Exploring a minibinder interface with an archaeal DUF4258 domain-containing protein

The target, a DUF4258 domain-containing protein from Archaea: MDLTIVKSHDGIKGKLLEINVDKKSIKIIFTWHALDSMRDYDISIETVLEHLLFAEEIIRGHGGRFIAHRKLNDHLTRVVYEYEKDHITVVTFYISYVNRYFKGGIYEDKILP

The starting minibinder, 94 residues long: SLRRELVERFARLVRERGLDIENALDAAEEVLRIAFRLGFSPRRANELAEAMYDAYVELLRSRGGLSASEAERQARRVFGYVKEDVIYELFANQ

Backbone model:
Amino acid sequence: MDLTIVKSHDGIKGKLLEINVDKKSIKIIFTWHALDSMRDYDISIETVLEHLLFAEEIIRGHGGRFIAHRKLNDHLTRVVYEYEKDHITVVTFYISYVNRYFKGGIYEDKILP
Amino acid sequence: SLRRELVERFARLVRERGLDIENALDAAEEVLRIAFRLGFSPRRANELAEAMYDAYVELLRSRGGLSASEAERQARRVFGYVKEDVIYELFANQ
Repeated sequence: MDLTIVKSHDGIKGKLLEINVDKKSIKIIFTWHALDSMRDYDISIETVLEHLLFAEEIIRGHGGRFIAHRKLNDHLTRVVYEYEKDHITVVTFYISYVNRYFKGGIYEDKILP
Repeated sequence: SLRRELVERFARLVRERGLDIENALDAAEEVLRIAFRLGFSPRRANELAEAMYDAYVELLRSRGGLSASEAERQARRVFGYVKEDVIYELFANQ
């Protein structure tokens, strides 16, 4: 499965990425807070994109948000995102534990149709 | 350590005010505002939240009489909000 960042630029809310996945185009904004968190964890934006778009689990969060899960040994990446009119916003990112938040691979949302 | 002191403050607030979700959330937010003023990074704030989670589970079991699974479920409710909303709101203006 091919994932290519076609365009990247900074806006007021954060960094906007235009991405091609299997000939489909998707727009994703990473908030400045999410970028700071990823930097603080020393995790690349490319890795977080893979964890978001190829998540092993997606659960509903609060306020219409969703959380994409992917396992890293006994740790769990949590990518918090929400839908806007023409893009997805990654609100925040952090790492926690599989035994704390992983629900066994359920999908309560589907980013790629 | 500073993290230990902050976790102990959280535990005291919950013991004094009550073990319910609303009081625990308020206590966690109060402690995280102190951590923010002390210059905690997002990762360090998240690690503090994980430590407060553990303390809350212990209080729910030892003082609240909840089973391990009940205590974990309630702690996930509180600290899900903390990580999704409180930490985000405190650090979004950076």

The target's site has a helical edge bearing His33, Asp40 and Tyr41, a stretch of strands bearing His62, Arg65, Val91 and Tyr94, and a corner formed by Ser96, Arg100 and Tyr101. The binder faces it mainly with helices 3 and 4.

All structures and binding outcomes here are a model's predictions, not measurements. Each candidate makes one or more swaps in the binder and is compared with the parent sequence, the best design up to that point.

What happens with Pro42Ala and Asn46Asp, both in helix 3?

Prediction: The candidate ranks far lower, with no reliable placement on the target. In the parent, Pro42 rests against target His33 and Ser37, while Asn46 touches target Tyr94 and hydrogen bonds to target Tyr41 and the Ile95 backbone. An aspartate side chain cannot donate hydrogen bonds as an amide does, which may contribute, as may losing the proline ring.

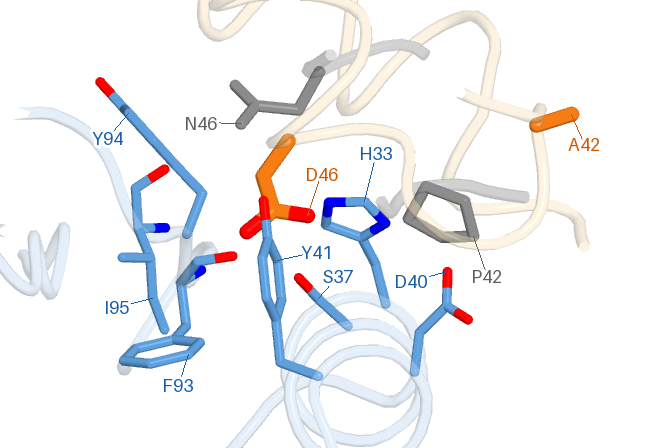
Asn46Asp and Pro42Ala on the parent's pose, with old side chains gray, new ones orange and target residues, including His33, Tyr41 and Ile95, blue. Dashes in these pictures mark polar contacts in a single prediction; some don't hold up in repeat predictions, and the text doesn't count them.

How does the binder fare with Asn46Pro in helix 3 and Phe91Leu in helix 4?

Prediction: Computed binding drops sharply, and the model cannot settle on a complex. Proline removes the amide of binder Asn46 and may distort helix 3. Leucine takes away the aromatic ring that lies against target His33, so either swap could be responsible.

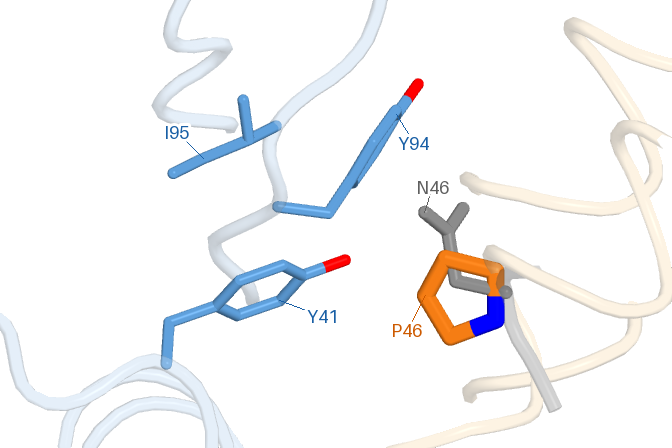
Asn46Pro on the parent's pose, beside target Tyr41, Tyr94 and Ile95.

What do Phe79Tyr and Ile87Leu do in helix 4?

Prediction: This pair comes out behind. Before and after, binder position 79 only grazes target Tyr101, and position 87 only grazes target His33. Binder Arg76 does lose its packing against target Tyr101, suggesting that conservative swaps at the margin can disturb a neighbour.

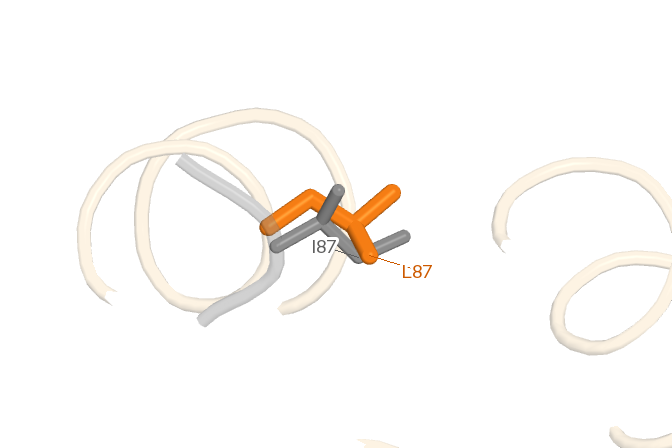
Ile87Leu, with no target residue near enough to be drawn.

Where does a candidate with Pro42Ser and Arg43Lys in helix 3 rank?

Prediction: It ranks much lower, and its binding arrangement is uncertain. The parent's Arg43 lies along target Asp40 and Tyr41, with a backbone hydrogen bond to the aspartate. Lysine preserves the positive charge, so charge alone seems insufficient when the flat guanidinium group and the adjacent proline ring both go.

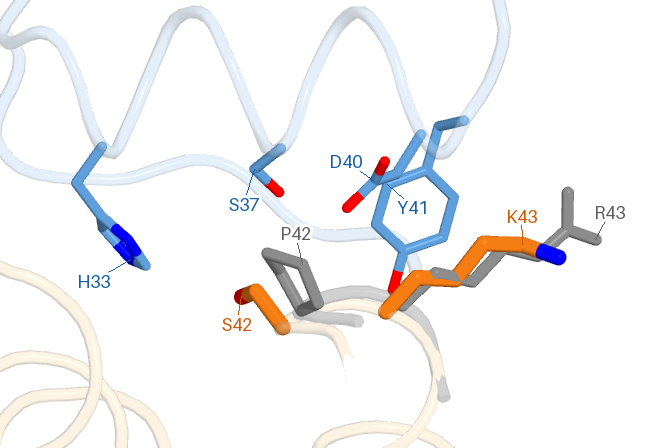
Arg43Lys and Pro42Ser near target His33, Ser37, Asp40 and Tyr41.

What follows from Tyr88Pro in helix 4?

Prediction: The swap is predicted to strengthen binding, and it enters the parent sequence. Tyrosine packs against target His33 and Val91; proline keeps both and adds target Thr92. Proline often disrupts helices, but this close to the binder's end the cost may be small, and its compact ring may sit more snugly against the strand.

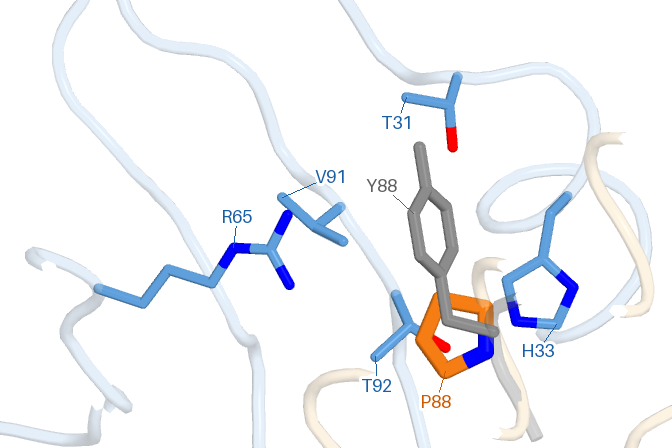
Tyr88Pro among target Thr31, His33, Arg65, Val91 and Thr92.

How do Arg43Ile, Glu50Gln and Tyr53Glu in helix 3 affect binding?

Prediction: A much weaker binder is expected, with no dependable bound structure. The parent's Glu50 hydrogen bonds to target Ser96 and forms a salt bridge with target Arg100, against which binder Tyr53 also rests. Glutamine lacks the charge for that bridge, glutamate at 53 lacks the ring, and isoleucine shortens the side chain facing target Asp40 and Tyr41. Their effects cannot be separated.

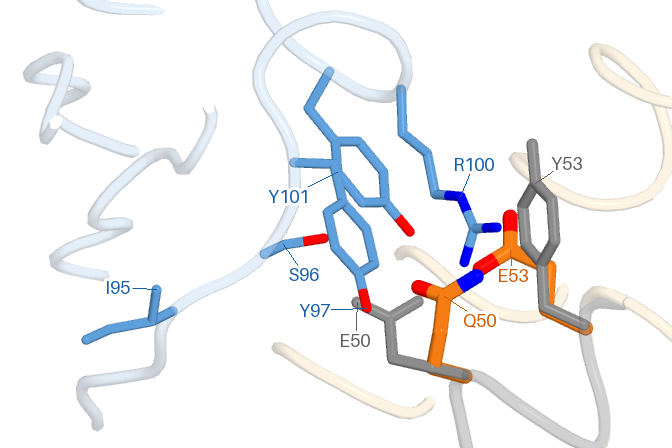
Glu50Gln and Tyr53Glu on the parent's pose, near target Ser96, Tyr97 and Arg100.

What if Tyr53Arg in helix 3 accompanies Pro88Ile in helix 4?

Prediction: The candidate falls far behind, and no convincing complex emerges. Arginine puts a positive charge where tyrosine meets target Arg100, which could cause repulsion. Branched isoleucine may also fit less well than proline against target His33, Val91 and Thr92.

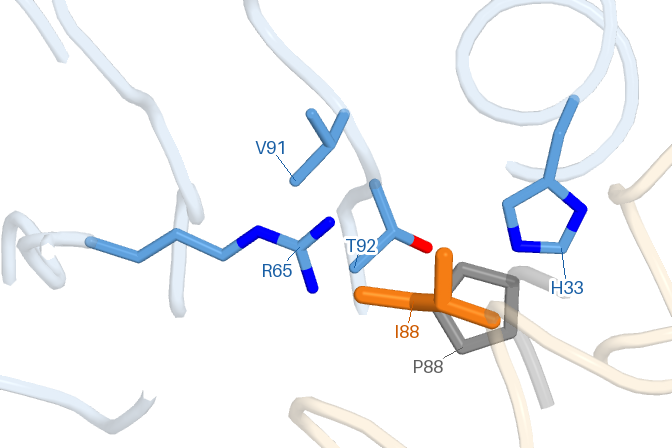
Pro88Ile beside target His33, Arg65, Val91 and Thr92.

What is the effect of Gly80Asp in helix 4?

Prediction: Computed binding goes down steeply. Glycine scarcely reaches target Tyr101, whereas aspartate gains a salt bridge with target Arg78, so the contacts do not explain the result. Perhaps a side chain crowds this spot, or burying its charge costs more than the bridge returns.

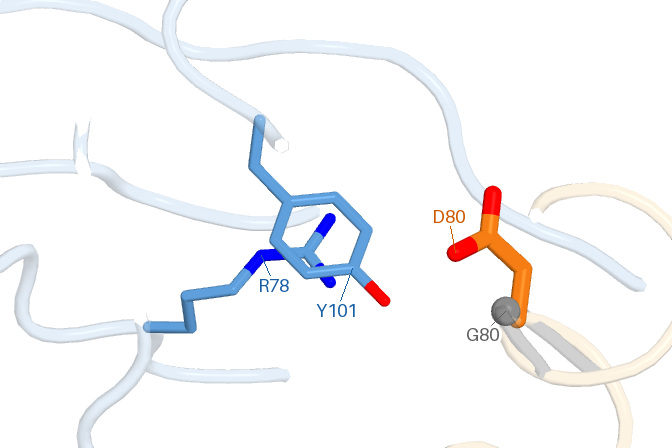
Gly80Asp with target Arg78 and Tyr101.

How does helix 3 respond to Arg43Thr, Asn46Val and Tyr53Trp?

Prediction: Together they are predicted to weaken binding greatly, leaving the binder's position unresolved. In the parent, Arg43 meets target Asp40 and Tyr41, Asn46 now just packs against target Tyr94, and Tyr53 meets target Arg100. Threonine and valine branch near the backbone and tend to suit helices poorly, while tryptophan may be too bulky.

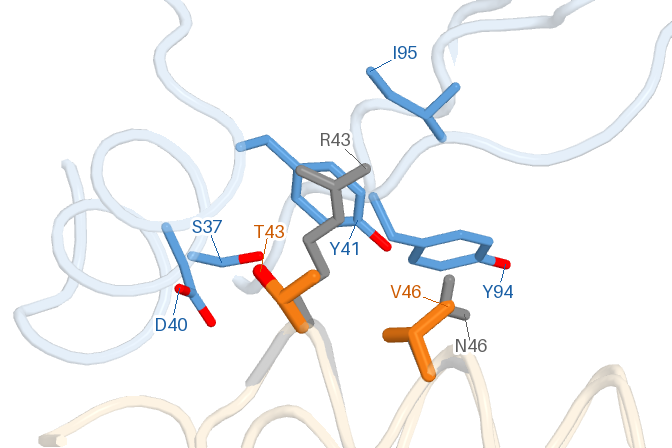
Arg43Thr and Asn46Val on the parent's pose, near target Asp40, Tyr41 and Tyr94.

What about Ser41Ala in the loop before helix 3, with Glu84Met and Asp85Phe in helix 4?

Prediction: This candidate ranks far lower and cannot be placed with confidence. Alanine removes the hydroxyl from a residue that hydrogen bonds to target Asp40. Methionine cannot reproduce glutamate's hydrogen bonds to target His62, and phenylalanine cannot keep the salt bridge to target Arg65. Any of these polar losses might matter.

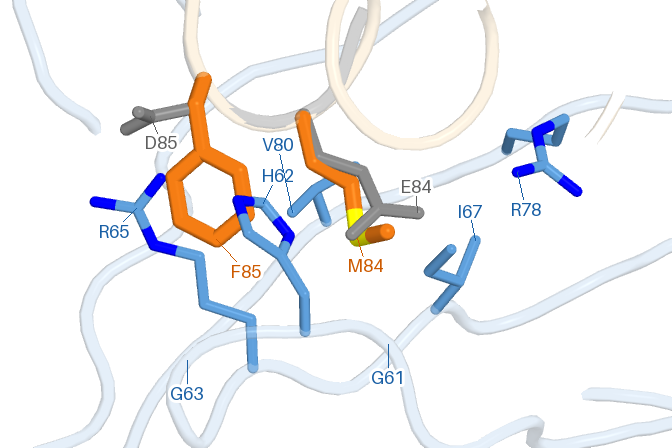
Glu84Met and Asp85Phe on the parent's pose, facing target His62, Arg65, Ile67 and Arg78.

Where do Arg43Lys and Glu50Arg in helix 3, plus Lys83Ile in helix 4, leave the binder?

Prediction: It comes out far behind, without a trustworthy bound arrangement. Reversing the charge at binder position 50 plausibly turns attraction to target Arg100 into repulsion. However, the other swaps also alter the side chains lying against target Asp40, Tyr41 and Tyr94.

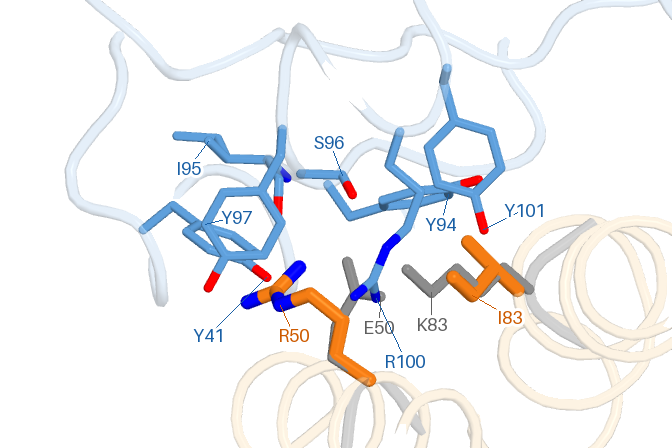
Glu50Arg and Lys83Ile on the parent's pose, near target Tyr94, Ser96 and Arg100.

What happens when Glu50Asp in helix 3 joins Lys83His in helix 4?

Prediction: Computed binding goes up sharply, and both swaps are carried forward. Aspartate keeps the hydrogen bond to target Ser96 and the salt bridge to target Arg100, adding a backbone hydrogen bond with that arginine and packing against target Tyr97. Histidine, like lysine, lies against target Tyr94. The shorter acid may let the surfaces draw closer, and a ring may suit the tyrosine, but neither swap is tested alone.

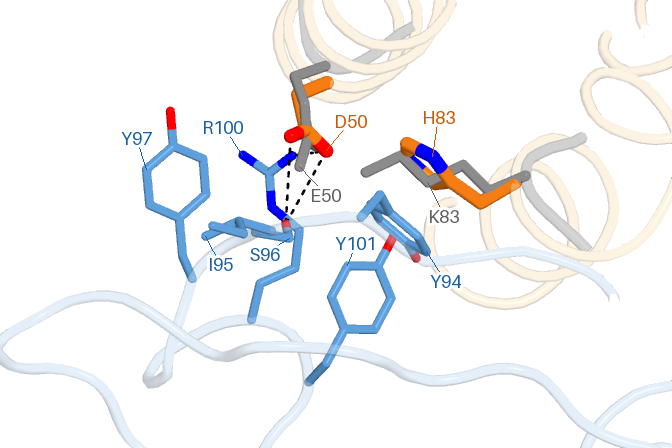
Glu50Asp and Lys83His with target Tyr94, Ser96, Tyr97 and Arg100.

How do Arg76Met and Pro88Thr in helix 4 compare with the parent?

Prediction: They rank much lower. Binder Arg76 packs against target Arg100 and Tyr101, which methionine hardly reaches. Threonine keeps target His33 but gives up target Val91 and Thr92, and binder Pro42 also loses touch with target Asp36. Thinner packing at both ends of the interface is a likely cause.

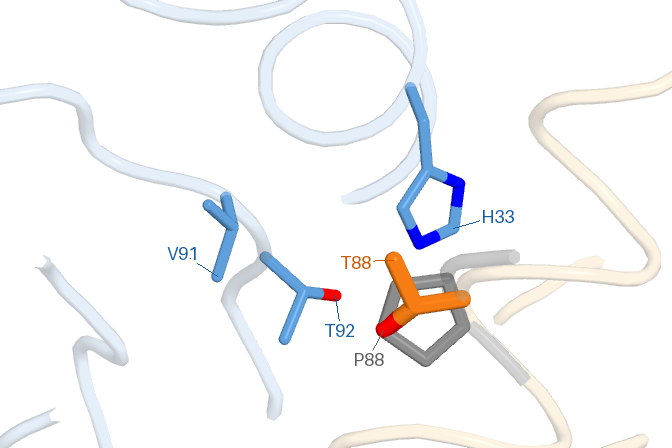
Pro88Thr beside target His33, Val91 and Thr92.

What comes of Arg73Ala, Arg77Asn and Asp85Phe, all in helix 4?

Prediction: A stronger binder is expected, and all three join the parent sequence. Binder position 73 makes no lasting contact either way. Asn77 forms hydrogen bonds with target His62, which arginine only brushes. Phe85 trades a salt bridge with target Arg65 for packing across target His62, Gly63 and Arg65, and binder Glu84 gains a salt bridge to target Arg78. Credit belongs to the group, though the result suggests that the earlier drop involving Asp85Phe owes more to Ser41Ala or Glu84Met.

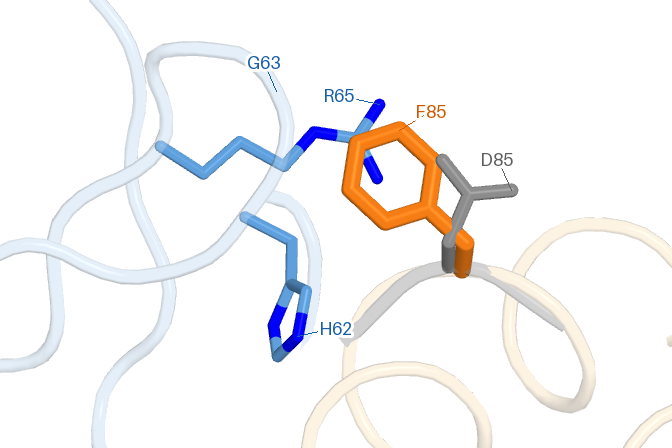
Asp85Phe against target His62, Gly63 and Arg65.

Which way does binding move with Asn77Leu and Glu84Arg in helix 4?

Prediction: It is predicted to weaken greatly, and the model finds no assured fit. Leucine has no amide to offer target His62. The parent's Glu84 hydrogen bonds to that histidine, packs against target Ile67 and Val80, and pairs with target Arg78, so a longer, positive side chain probably brings crowding and repulsion.

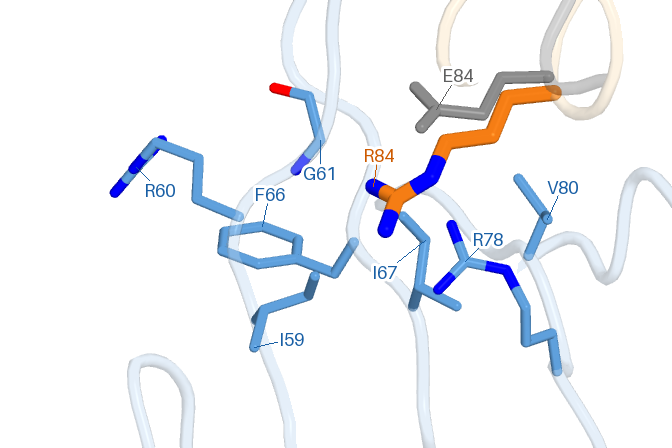
Glu84Arg on the parent's pose, near target Gly61, Ile67, Arg78 and Val80.

How does Ser41Leu in the loop fare alongside Arg76Trp and Pro88Tyr in helix 4?

Prediction: The candidate lands far behind, with its placement in doubt. Leucine cannot replace serine's hydroxyl beside target Asp40, tryptophan adds a broad ring by target Arg100 and Tyr101, and tyrosine undoes the earlier favorable swap at binder position 88. All three add bulk, which may keep the surfaces apart.

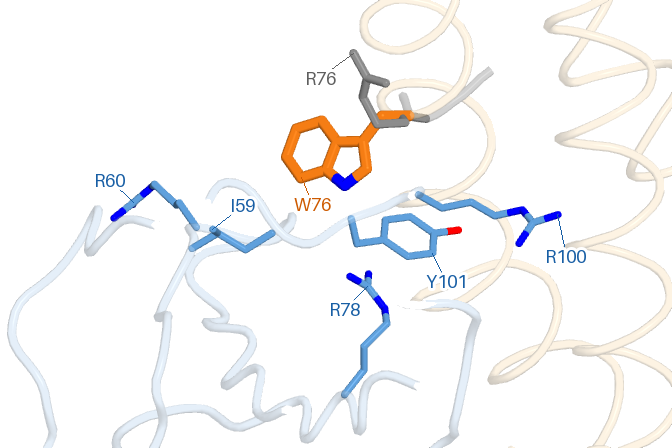
Arg76Trp near target Ile59, Arg60, Arg78, Arg100 and Tyr101.

What results from Arg43Ser and Asp50Glu in helix 3 with Glu84Asp in helix 4?

Prediction: Computed binding goes down. Serine retains arginine's contacts and adds a hydrogen bond to target Asp40, but binder Glu50 loses target Tyr97. The shorter Asp84 no longer reaches target Arg78, Val80 or the His62 backbone. Binder Asn77 also loses its bonds to target His62, and binder Pro88 leaves target His33. A new salt bridge from binder Glu89 to target Arg65 apparently does not compensate.

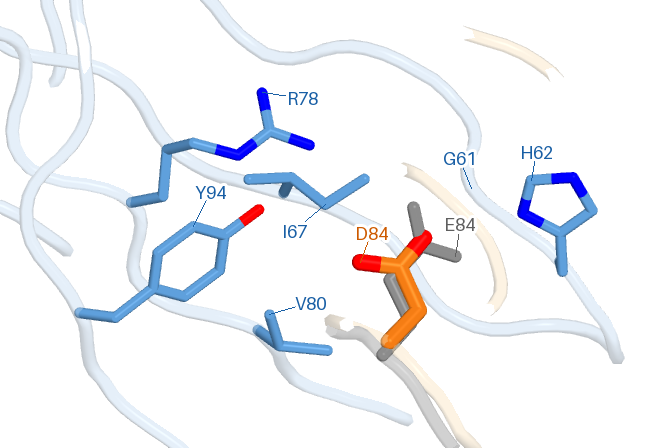
Glu84Asp among target His62, Ile67, Arg78 and Val80.

What do Glu84Gln and Phe85His do in helix 4?

Prediction: The candidate ranks about level, and the parent sequence stays. Glutamine keeps the packing against target Ile67 and Val80 and the backbone hydrogen bonds with target His62 and Arg65. It adds target Gly61 but loses the bonds to the side chains of target Arg78 and His62. Binder His85 gives up target Gly63 yet hydrogen bonds to target Arg65 and the His62 backbone, while binder Asn77 loses a bond to that histidine. Gains and losses may cancel.

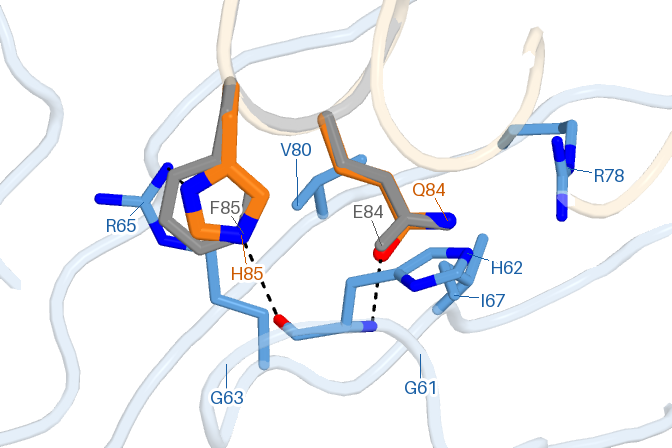
Glu84Gln and Phe85His facing target Gly61, His62, Arg65, Ile67 and Arg78.

The best design overall carries Glu50Asp, Arg73Ala, Arg77Asn, Lys83His, Asp85Phe and Tyr88Pro. It ranks far above the start, and its interface is predicted with confidence.

Its sequence: SLRRELVERFARLVRERGLDIENALDAAEEVLRIAFRLGFSPRRANELADAMYDAYVELLRSRGGLSASEAEAQARNVFGYVHEFVIPELFANQ

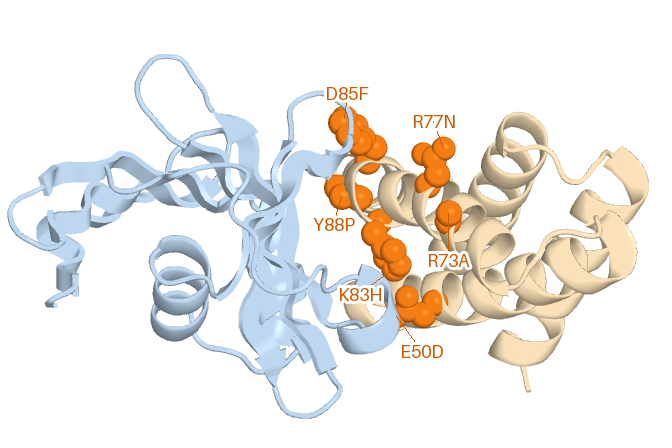
The whole final complex, with the target pale blue, the binder pale orange and side chains that differ from the start as orange spheres.

Along binder helix 3, the predictions favor acids at 50 and 54 and tyrosine at 53, gathered around target Arg100. The preferred combination has aspartate at 50 with histidine at 83, the latter joining binder Asn46 against target Tyr94. Binder Ser41, Pro42 and Arg43 cover the helical edge around target Asp40. Every candidate altering them ranks lower, though always with several swaps at once.

Along helix 4, the predictions favor arginine at 76 against target Arg100 and Tyr101, asparagine at 77 toward target His62, and a ring at 85 over target His62 and Arg65. Binder position 84 seems to need reach and hydrogen bonding more than charge, since glutamate serves and so does glutamine paired with binder His85. Proline at 88, which shares target His33 with binder Phe91, is the only gain traced to a single swap.

The predictions argue against aspartate in place of binder Gly80, despite the salt bridge it makes. On the less direct evidence of combined swaps, they also discourage positive charge at binder positions 50, 53 and 84, a shortened or nonpolar side chain at 84, and replacing binder Asn46 with aspartate, proline or valine.